# Editing a nanobody against a phage amidase

The target was N-acetylmuramoyl-L-alanine amidase from Guelinviridae.

Target sequence: MKIIQSNIHFNGNKAGGNNPKEIIVHHSEHSTANVYDIDRWHKDKGWCGIGYHYFIDKQGNIYTGRPEDWTGAHCIDHNTKSIGICLQGRLQTEKVTDPQYKALLWLIQDIKNRRGNMPVYGHKELNSTDCPGNLDLDKLRRDLNNEVVDTNDDEYRENATVVNVSSYLNVRSKPSDEIIGKLFPNERLQVNWVDSDYLGWYYVTYRVNGTNKLKNGYVSAKYIKKD

Starting nanobody, numbered sequentially along the chain: QVQLQESGGGLVQAGGSLRLSCAASERTSSIDDIGWFRQAPGREREFLAQIFWKSGSTYYAESVKDRTTISRDNAKNTVYLEMNNLNADDTGIYFCAANAGPFSISPKGWDYWGQGTQVTVSS

Predicted complex (target, then binder):
């Protein structure tokens, strides 16, 4: 996963003024507007340019907006203490795409790794707005923390098996990073997608052994046999 | 406080056109974007078009962009909506609204509303 430099020219001098303590998630409200369309619209309002710090398109490409140390223009009373991330789409009438959601998880973790842990909000949790539509903010926060959740979720579908391990397979927070769990031989799990930026790793959902809780993480694809 | 007054509604023949006006009578130090919504009976307000006050650029809902024009007269502090090729589905109350905040096509993103003007399209 990488961040694409948009090379947006910002009108005037807006350098500085932001001390990020939180991350705020938005949607663009427009199904097809790209980062340059948003920049144009924000300039049309008389702003120096796009008010978000990042924009994620439906293919999961991450574009820069304002530098992180600059005051944003995305959330009233929060613009000097937050990083704003905008998802392409109108999430009242369409769902966040799988590549887009994966990119969102990665970007938030990248920010936390550089700046320390911080809370993640949707725009509507802080201001009077519908933004970011029907995005499941509680699920987003659980996925970021790899929290254990109950297994009555109708969306859990086992589609793969742990193979070729004698004792256990480590589950990791990122490819080749911190161990957050274990899977045992012949255990069933859900492979969600193949992440091309992490070649040889699957992002999985699995049942924590001996519980009804689900957890997310990365496992080496070498030890997974898909159905 | 911004006050908005729509005019130009009424009965229109199918295939005809409408031209609505929105006069902003108390605009002061803050320049808001002005937009148009409509509400068909029993339905929620639907975004139609907006003009960005600073730049004069326009944005249209996809469903109406081919037959709709929004414009302004700065001297009169008035915004106009023209819509051509009307049909029965265009019947409703047309509202102008003002937005000082981020760009939004949601009614909840708009702070000030006119009283509305009825447009009825006959067949």

All structures were modelled and all effects on binding predicted by scoring them, not measured.

## Trial 1: Asp33Tyr

The binder's CDR1 edit Asp33Tyr was inferior by the score, so the starting nanobody remained the working design. Asp33 had formed a salt bridge with target Lys45, whereas the variant could not be placed reliably. Losing the negative charge opposite that lysine was a likely cause.

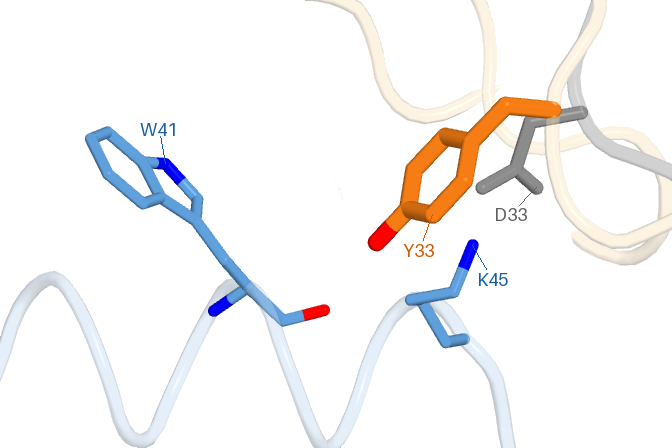
Asp33Tyr overlaid on the earlier pose, with the old side chain gray, the new one orange, and target Trp41 and Lys45 blue. The close-ups each come from a single predicted structure, whose polar contacts are dashed; the text goes by what most predictions agree on, which may be fewer bonds.

## Trial 2: Ser106Phe

With Ser106Phe in CDR3, the nanobody was predicted to bind more weakly. Serine had hydrogen-bonded to target Asp130, and the variant's position was uncertain. A bulky, nonpolar ring probably suited this polar spot poorly.

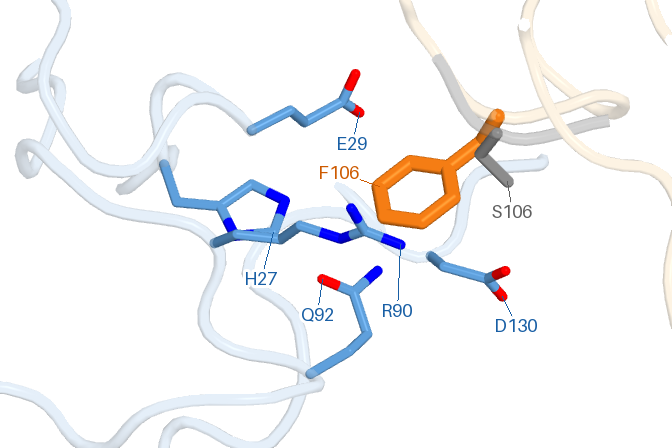
Ser106Phe with target His27, Glu29, Arg90, Gln92 and Asp130.

## Trial 3: Ser104Ala

Ser104Ala, also in CDR3, was far superior by the score and entered the working design. Serine had hydrogen-bonded to target Glu29. Alanine only grazed that residue, but the backbone of binder Ser106 gained a hydrogen bond to it. Removing the hydroxyl may have let the loop engage the glutamate more favorably through its main chain.

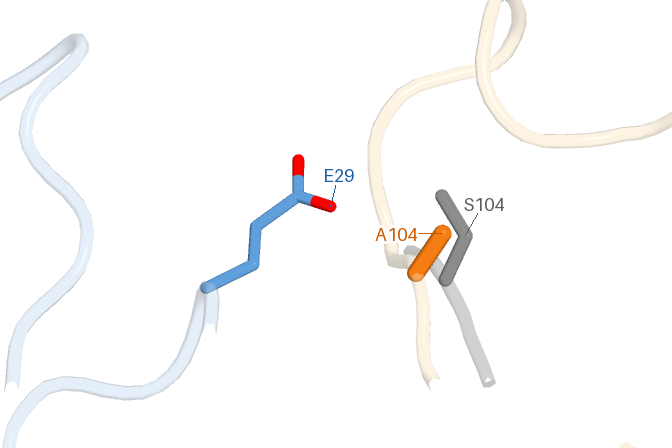
Ser104Ala beside target Glu29.

## Trial 4: Pro102Phe

The CDR3 edit Pro102Phe gave a variant predicted to bind much more weakly than the working design. Proline had rested against target Trp47 and His74; with phenylalanine, no dependable arrangement emerged. Proline is compact and restricts the backbone, so both fit and loop shape may have suffered.

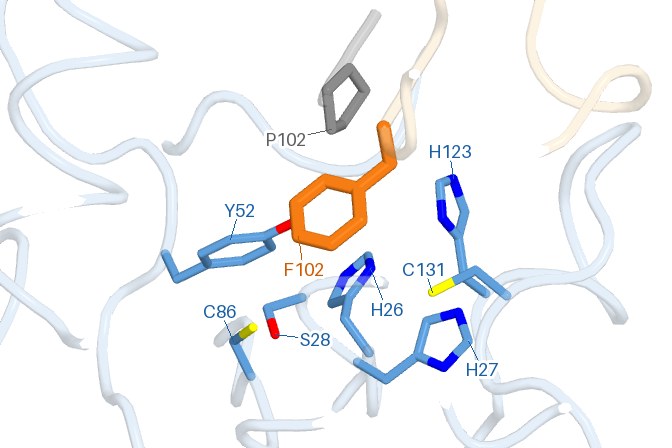
Pro102Phe overlaid on the earlier pose, with target residues including His26, His27, Tyr52 and His123.

## Trial 5: Phe52Leu

In CDR2, Phe52Leu was far inferior by the score. Phenylalanine had lain against target Trp41, Asp44 and Lys45, while the leucine variant had no well-defined placement. Leucine is also hydrophobic, which suggested that the ring's size and flat shape mattered.

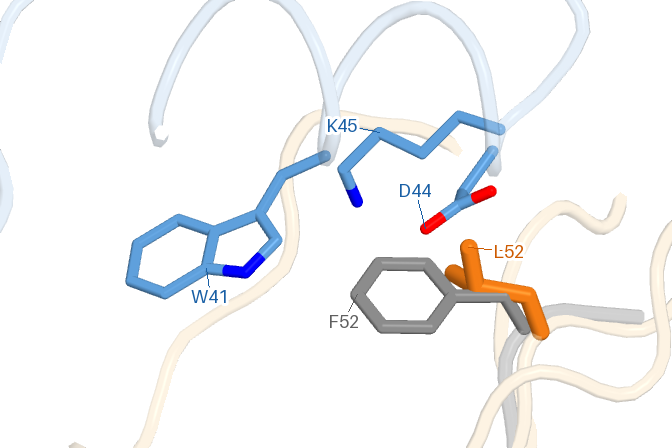
Phe52Leu overlaid on the earlier pose, with target Trp41, Asp44 and Lys45.

## Trial 6: Asn99Asp

Asn99Asp in CDR3 left the nanobody predicted to bind much more weakly. Asparagine had only brushed target Lys45, and the edited complex could not be modelled with confidence. An acid near a lysine might have seemed attractive, and this slight contact did not explain the large penalty.

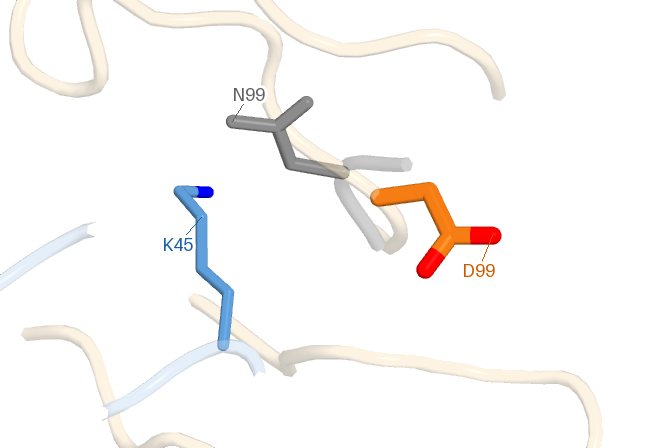
Asn99Asp overlaid on the earlier pose, with target Lys45.

## Trial 7: Lys54Met

By the score, the CDR2 edit Lys54Met was greatly inferior. The binder's lysine had packed against target Lys45 and Gly46, but methionine yielded no trustworthy geometry. Since it kept a long, flexible chain, something about lysine's charged amino tip may have mattered, although no salt bridge had been modelled.

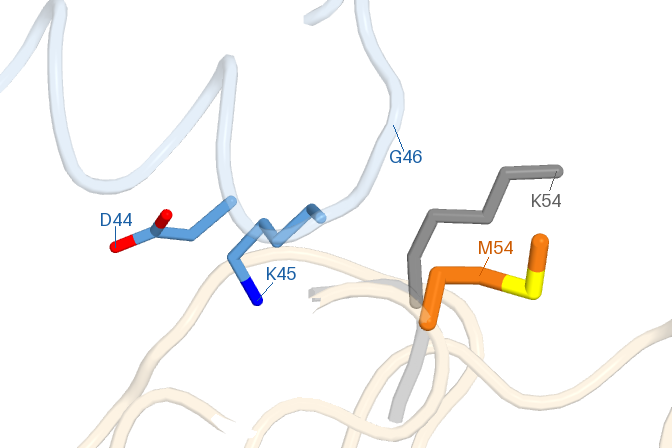
Lys54Met overlaid on the earlier pose, with target Asp44, Lys45 and Gly46.

## Trial 8: Ser106Arg

Carrying Ser106Arg in CDR3, the binder was predicted to bind far more weakly. Serine had hydrogen-bonded to target Asp130 and, through its backbone, to target Glu29. Arginine could in principle pair with either acid, yet no reliable binding mode appeared. Together with Ser106Phe, this suggested limited room for a large side chain.

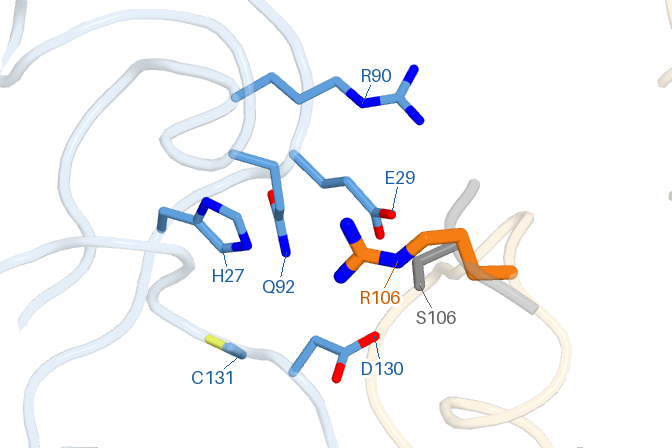
Ser106Arg with target residues including Glu29, Arg90, Gln92 and Asp130.

## Trial 9: Phe103His

Phe103His, in CDR3, proved far inferior by the score. The phenyl ring had sat against target His30 and Trp41; where histidine would sit was unclear. Its smaller, more polar ring was probably a poorer partner for these aromatic side chains.

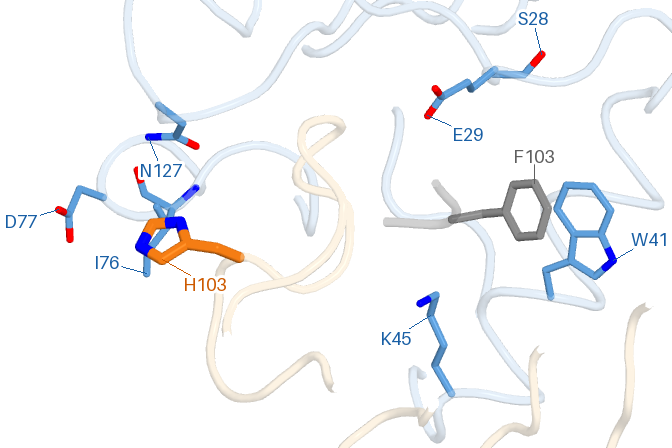
Phe103His overlaid on the earlier pose, with target residues including Ser28, Glu29, Trp41 and Lys45.

## Trial 10: Phe52Arg

The CDR2 variant Phe52Arg was predicted to bind much more weakly. Phenylalanine's packing against target Trp41, Asp44 and Lys45 gave way to an uncertain complex. Any attraction to the aspartate apparently failed to offset losing the ring and placing a positive charge near the lysine.

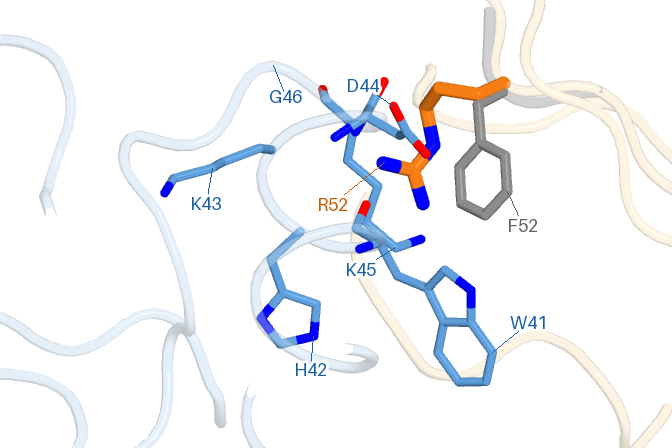
Phe52Arg overlaid on the earlier pose, with target Trp41 through Gly46.

## Trial 11: Asp111Asn

With Asp111Asn in CDR3, the nanobody was predicted to bind more tightly, and the edit joined Ser104Ala in the working design. Aspartate had made no consistent target contact, and asparagine only skimmed target Ile76.

More changed elsewhere. Binder Pro102 gained a backbone hydrogen bond to target His42 and packing against target Tyr52, while binder Phe103 met target Glu29. Binder Asp33 and Tyr59 lost packing against target Lys45 and Trp41, respectively, and binder Ser106 lost its hydrogen bond to target Asp130. Removing the charge may have helped indirectly, by changing how CDR3 settled.

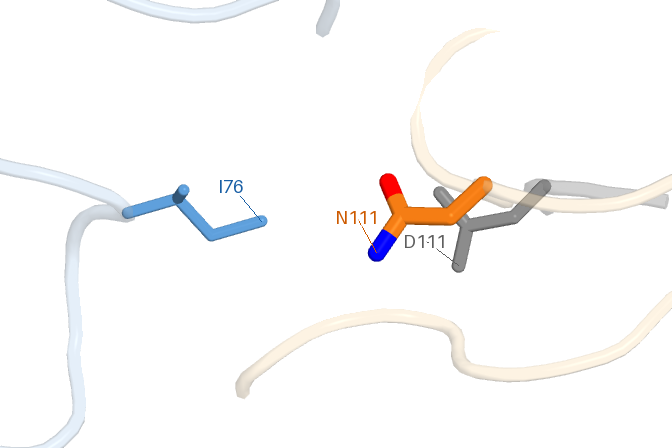
Asp111Asn beside target Ile76.

## Trial 12: Lys54Arg

Lys54Arg in CDR2 was far inferior to the working design by the score. Lysine had packed against target Lys45 and Gly46 and shared a backbone-to-backbone hydrogen bond with target Asp44. Arginine kept only the glycine contact. With methionine also disfavored, neither a long chain nor a positive charge seemed sufficient to replace lysine.

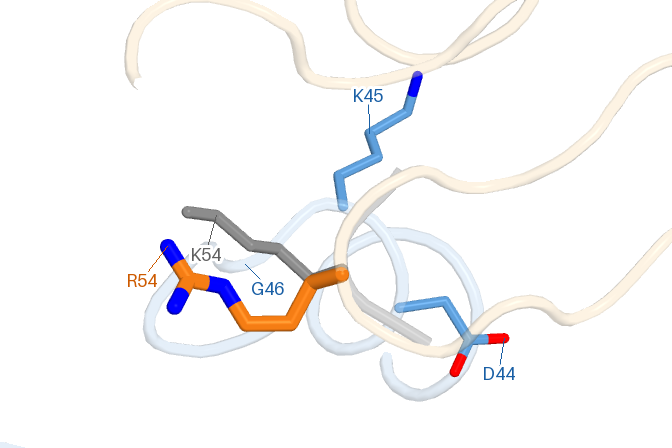
Lys54Arg with target Asp44, Lys45 and Gly46.

## Trial 13: Phe52Trp

After the CDR2 edit Phe52Trp, the binder was predicted to bind far more weakly. Tryptophan touched target Trp41, Asp44 and Lys45, just as phenylalanine had, but binder Lys54 lost its backbone hydrogen bond with target Asp44. The larger ring may have displaced the loop. All three replacements pointed to a site closely fitted to phenylalanine.

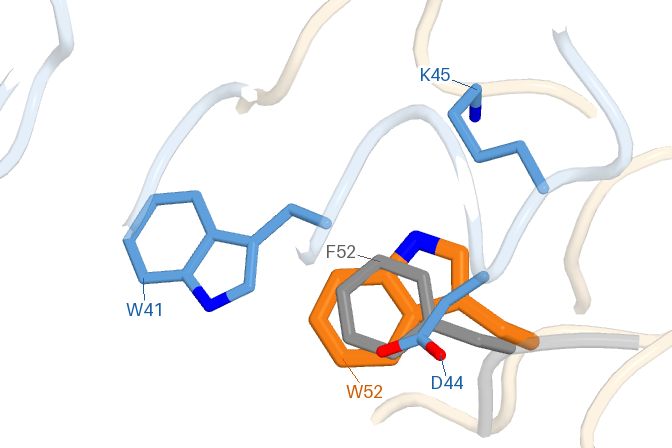
Phe52Trp with target Trp41, Asp44 and Lys45.

## Trial 14: Ser57Phe

Ser57Phe, another CDR2 edit, came out greatly inferior by the score. In the working design, serine had made only glancing contact with target Asp44, and the variant could not be positioned with any certainty. Crowding against the target's helix was plausible, though the contacts did not establish it.

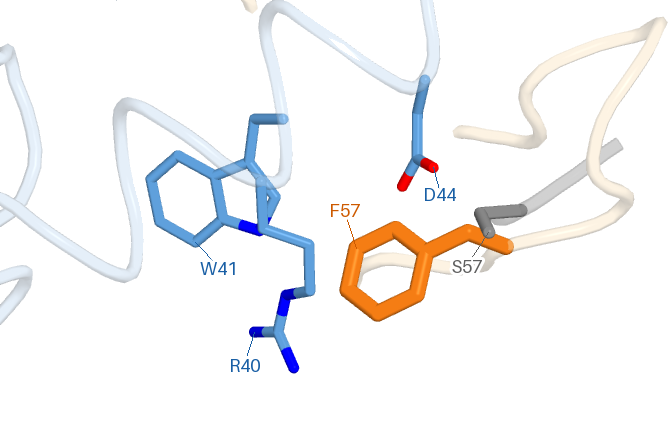
Ser57Phe with target Arg40, Trp41 and Asp44.

## Trial 15: Lys108Ala

The CDR3 edit Lys108Ala was superior by the score and was kept. Lysine had formed a salt bridge with target Asp130 at the start, but in the working design it merely lay against target Ser128, Thr129 and Asp130. Alanine retained the latter two contacts.

Binder Asp33, Trp53 and Tyr59 gained packing against target Lys45, Gly46 and Trp41, respectively. Meanwhile, binder Asp32 lost its packing against target Lys45, and binder Pro102 lost its hydrogen bond to target His42 and its packing against target Tyr52. The shorter side chain may have let the nanobody seat itself differently.

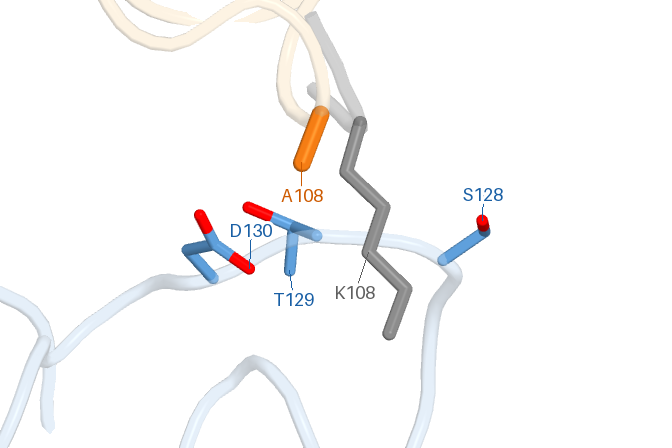
Lys108Ala with target Ser128, Thr129 and Asp130.

## The final design

The best design combined Ser104Ala, Asp111Asn and Lys108Ala. It was predicted to bind far more tightly than the starting nanobody, and its interface was modelled with confidence.

Final sequence: QVQLQESGGGLVQAGGSLRLSCAASERTSSIDDIGWFRQAPGREREFLAQIFWKSGSTYYAESVKDRTTISRDNAKNTVYLEMNNLNADDTGIYFCAANAGPFAISPAGWNYWGQGTQVTVSS

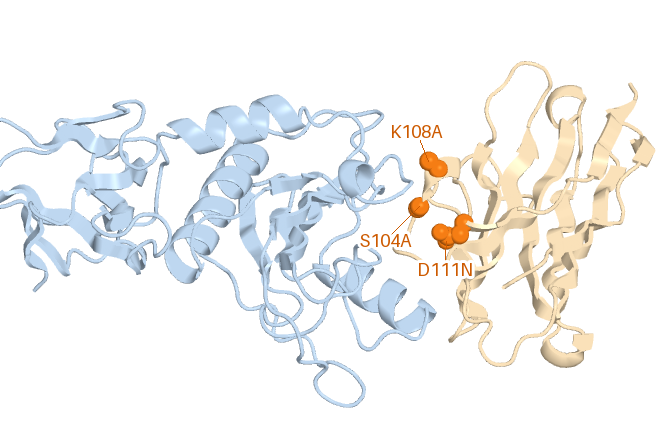
The whole final complex, with the target pale blue, the binder pale orange and the side chains changed by Ser104Ala, Lys108Ala and Asp111Asn as orange spheres.

## What this target wants from a binder

Along the target's helix from Trp41 to Lys45, the predictions favored an acid at binder position 33 to pair with the lysine, and phenylalanines at binder positions 52 and 103 against the tryptophan. They also favored binder Lys54, whose backbone bonded to target Asp44, and a small serine at 57. Binder Ser55 and Tyr59 added hydrogen bonds to target Asp44 and His30, respectively, but were never varied.

Against the target's loops, the predictions favored compact CDR3 residues: proline at 102, alanine at 104 and 108, and serine at 106. In the final model, the backbones of binder Ile105 and Ser106 held target Glu29, and that serine again hydrogen-bonded to target Asp130. Neutral asparagine was preferred to aspartate at binder positions 99 and 111.

The changes to avoid, according to the predictions, were added bulk at binder positions 57, 102 and 106, loss of the acid at 33, and even seemingly conservative swaps at 52, 54 and 103.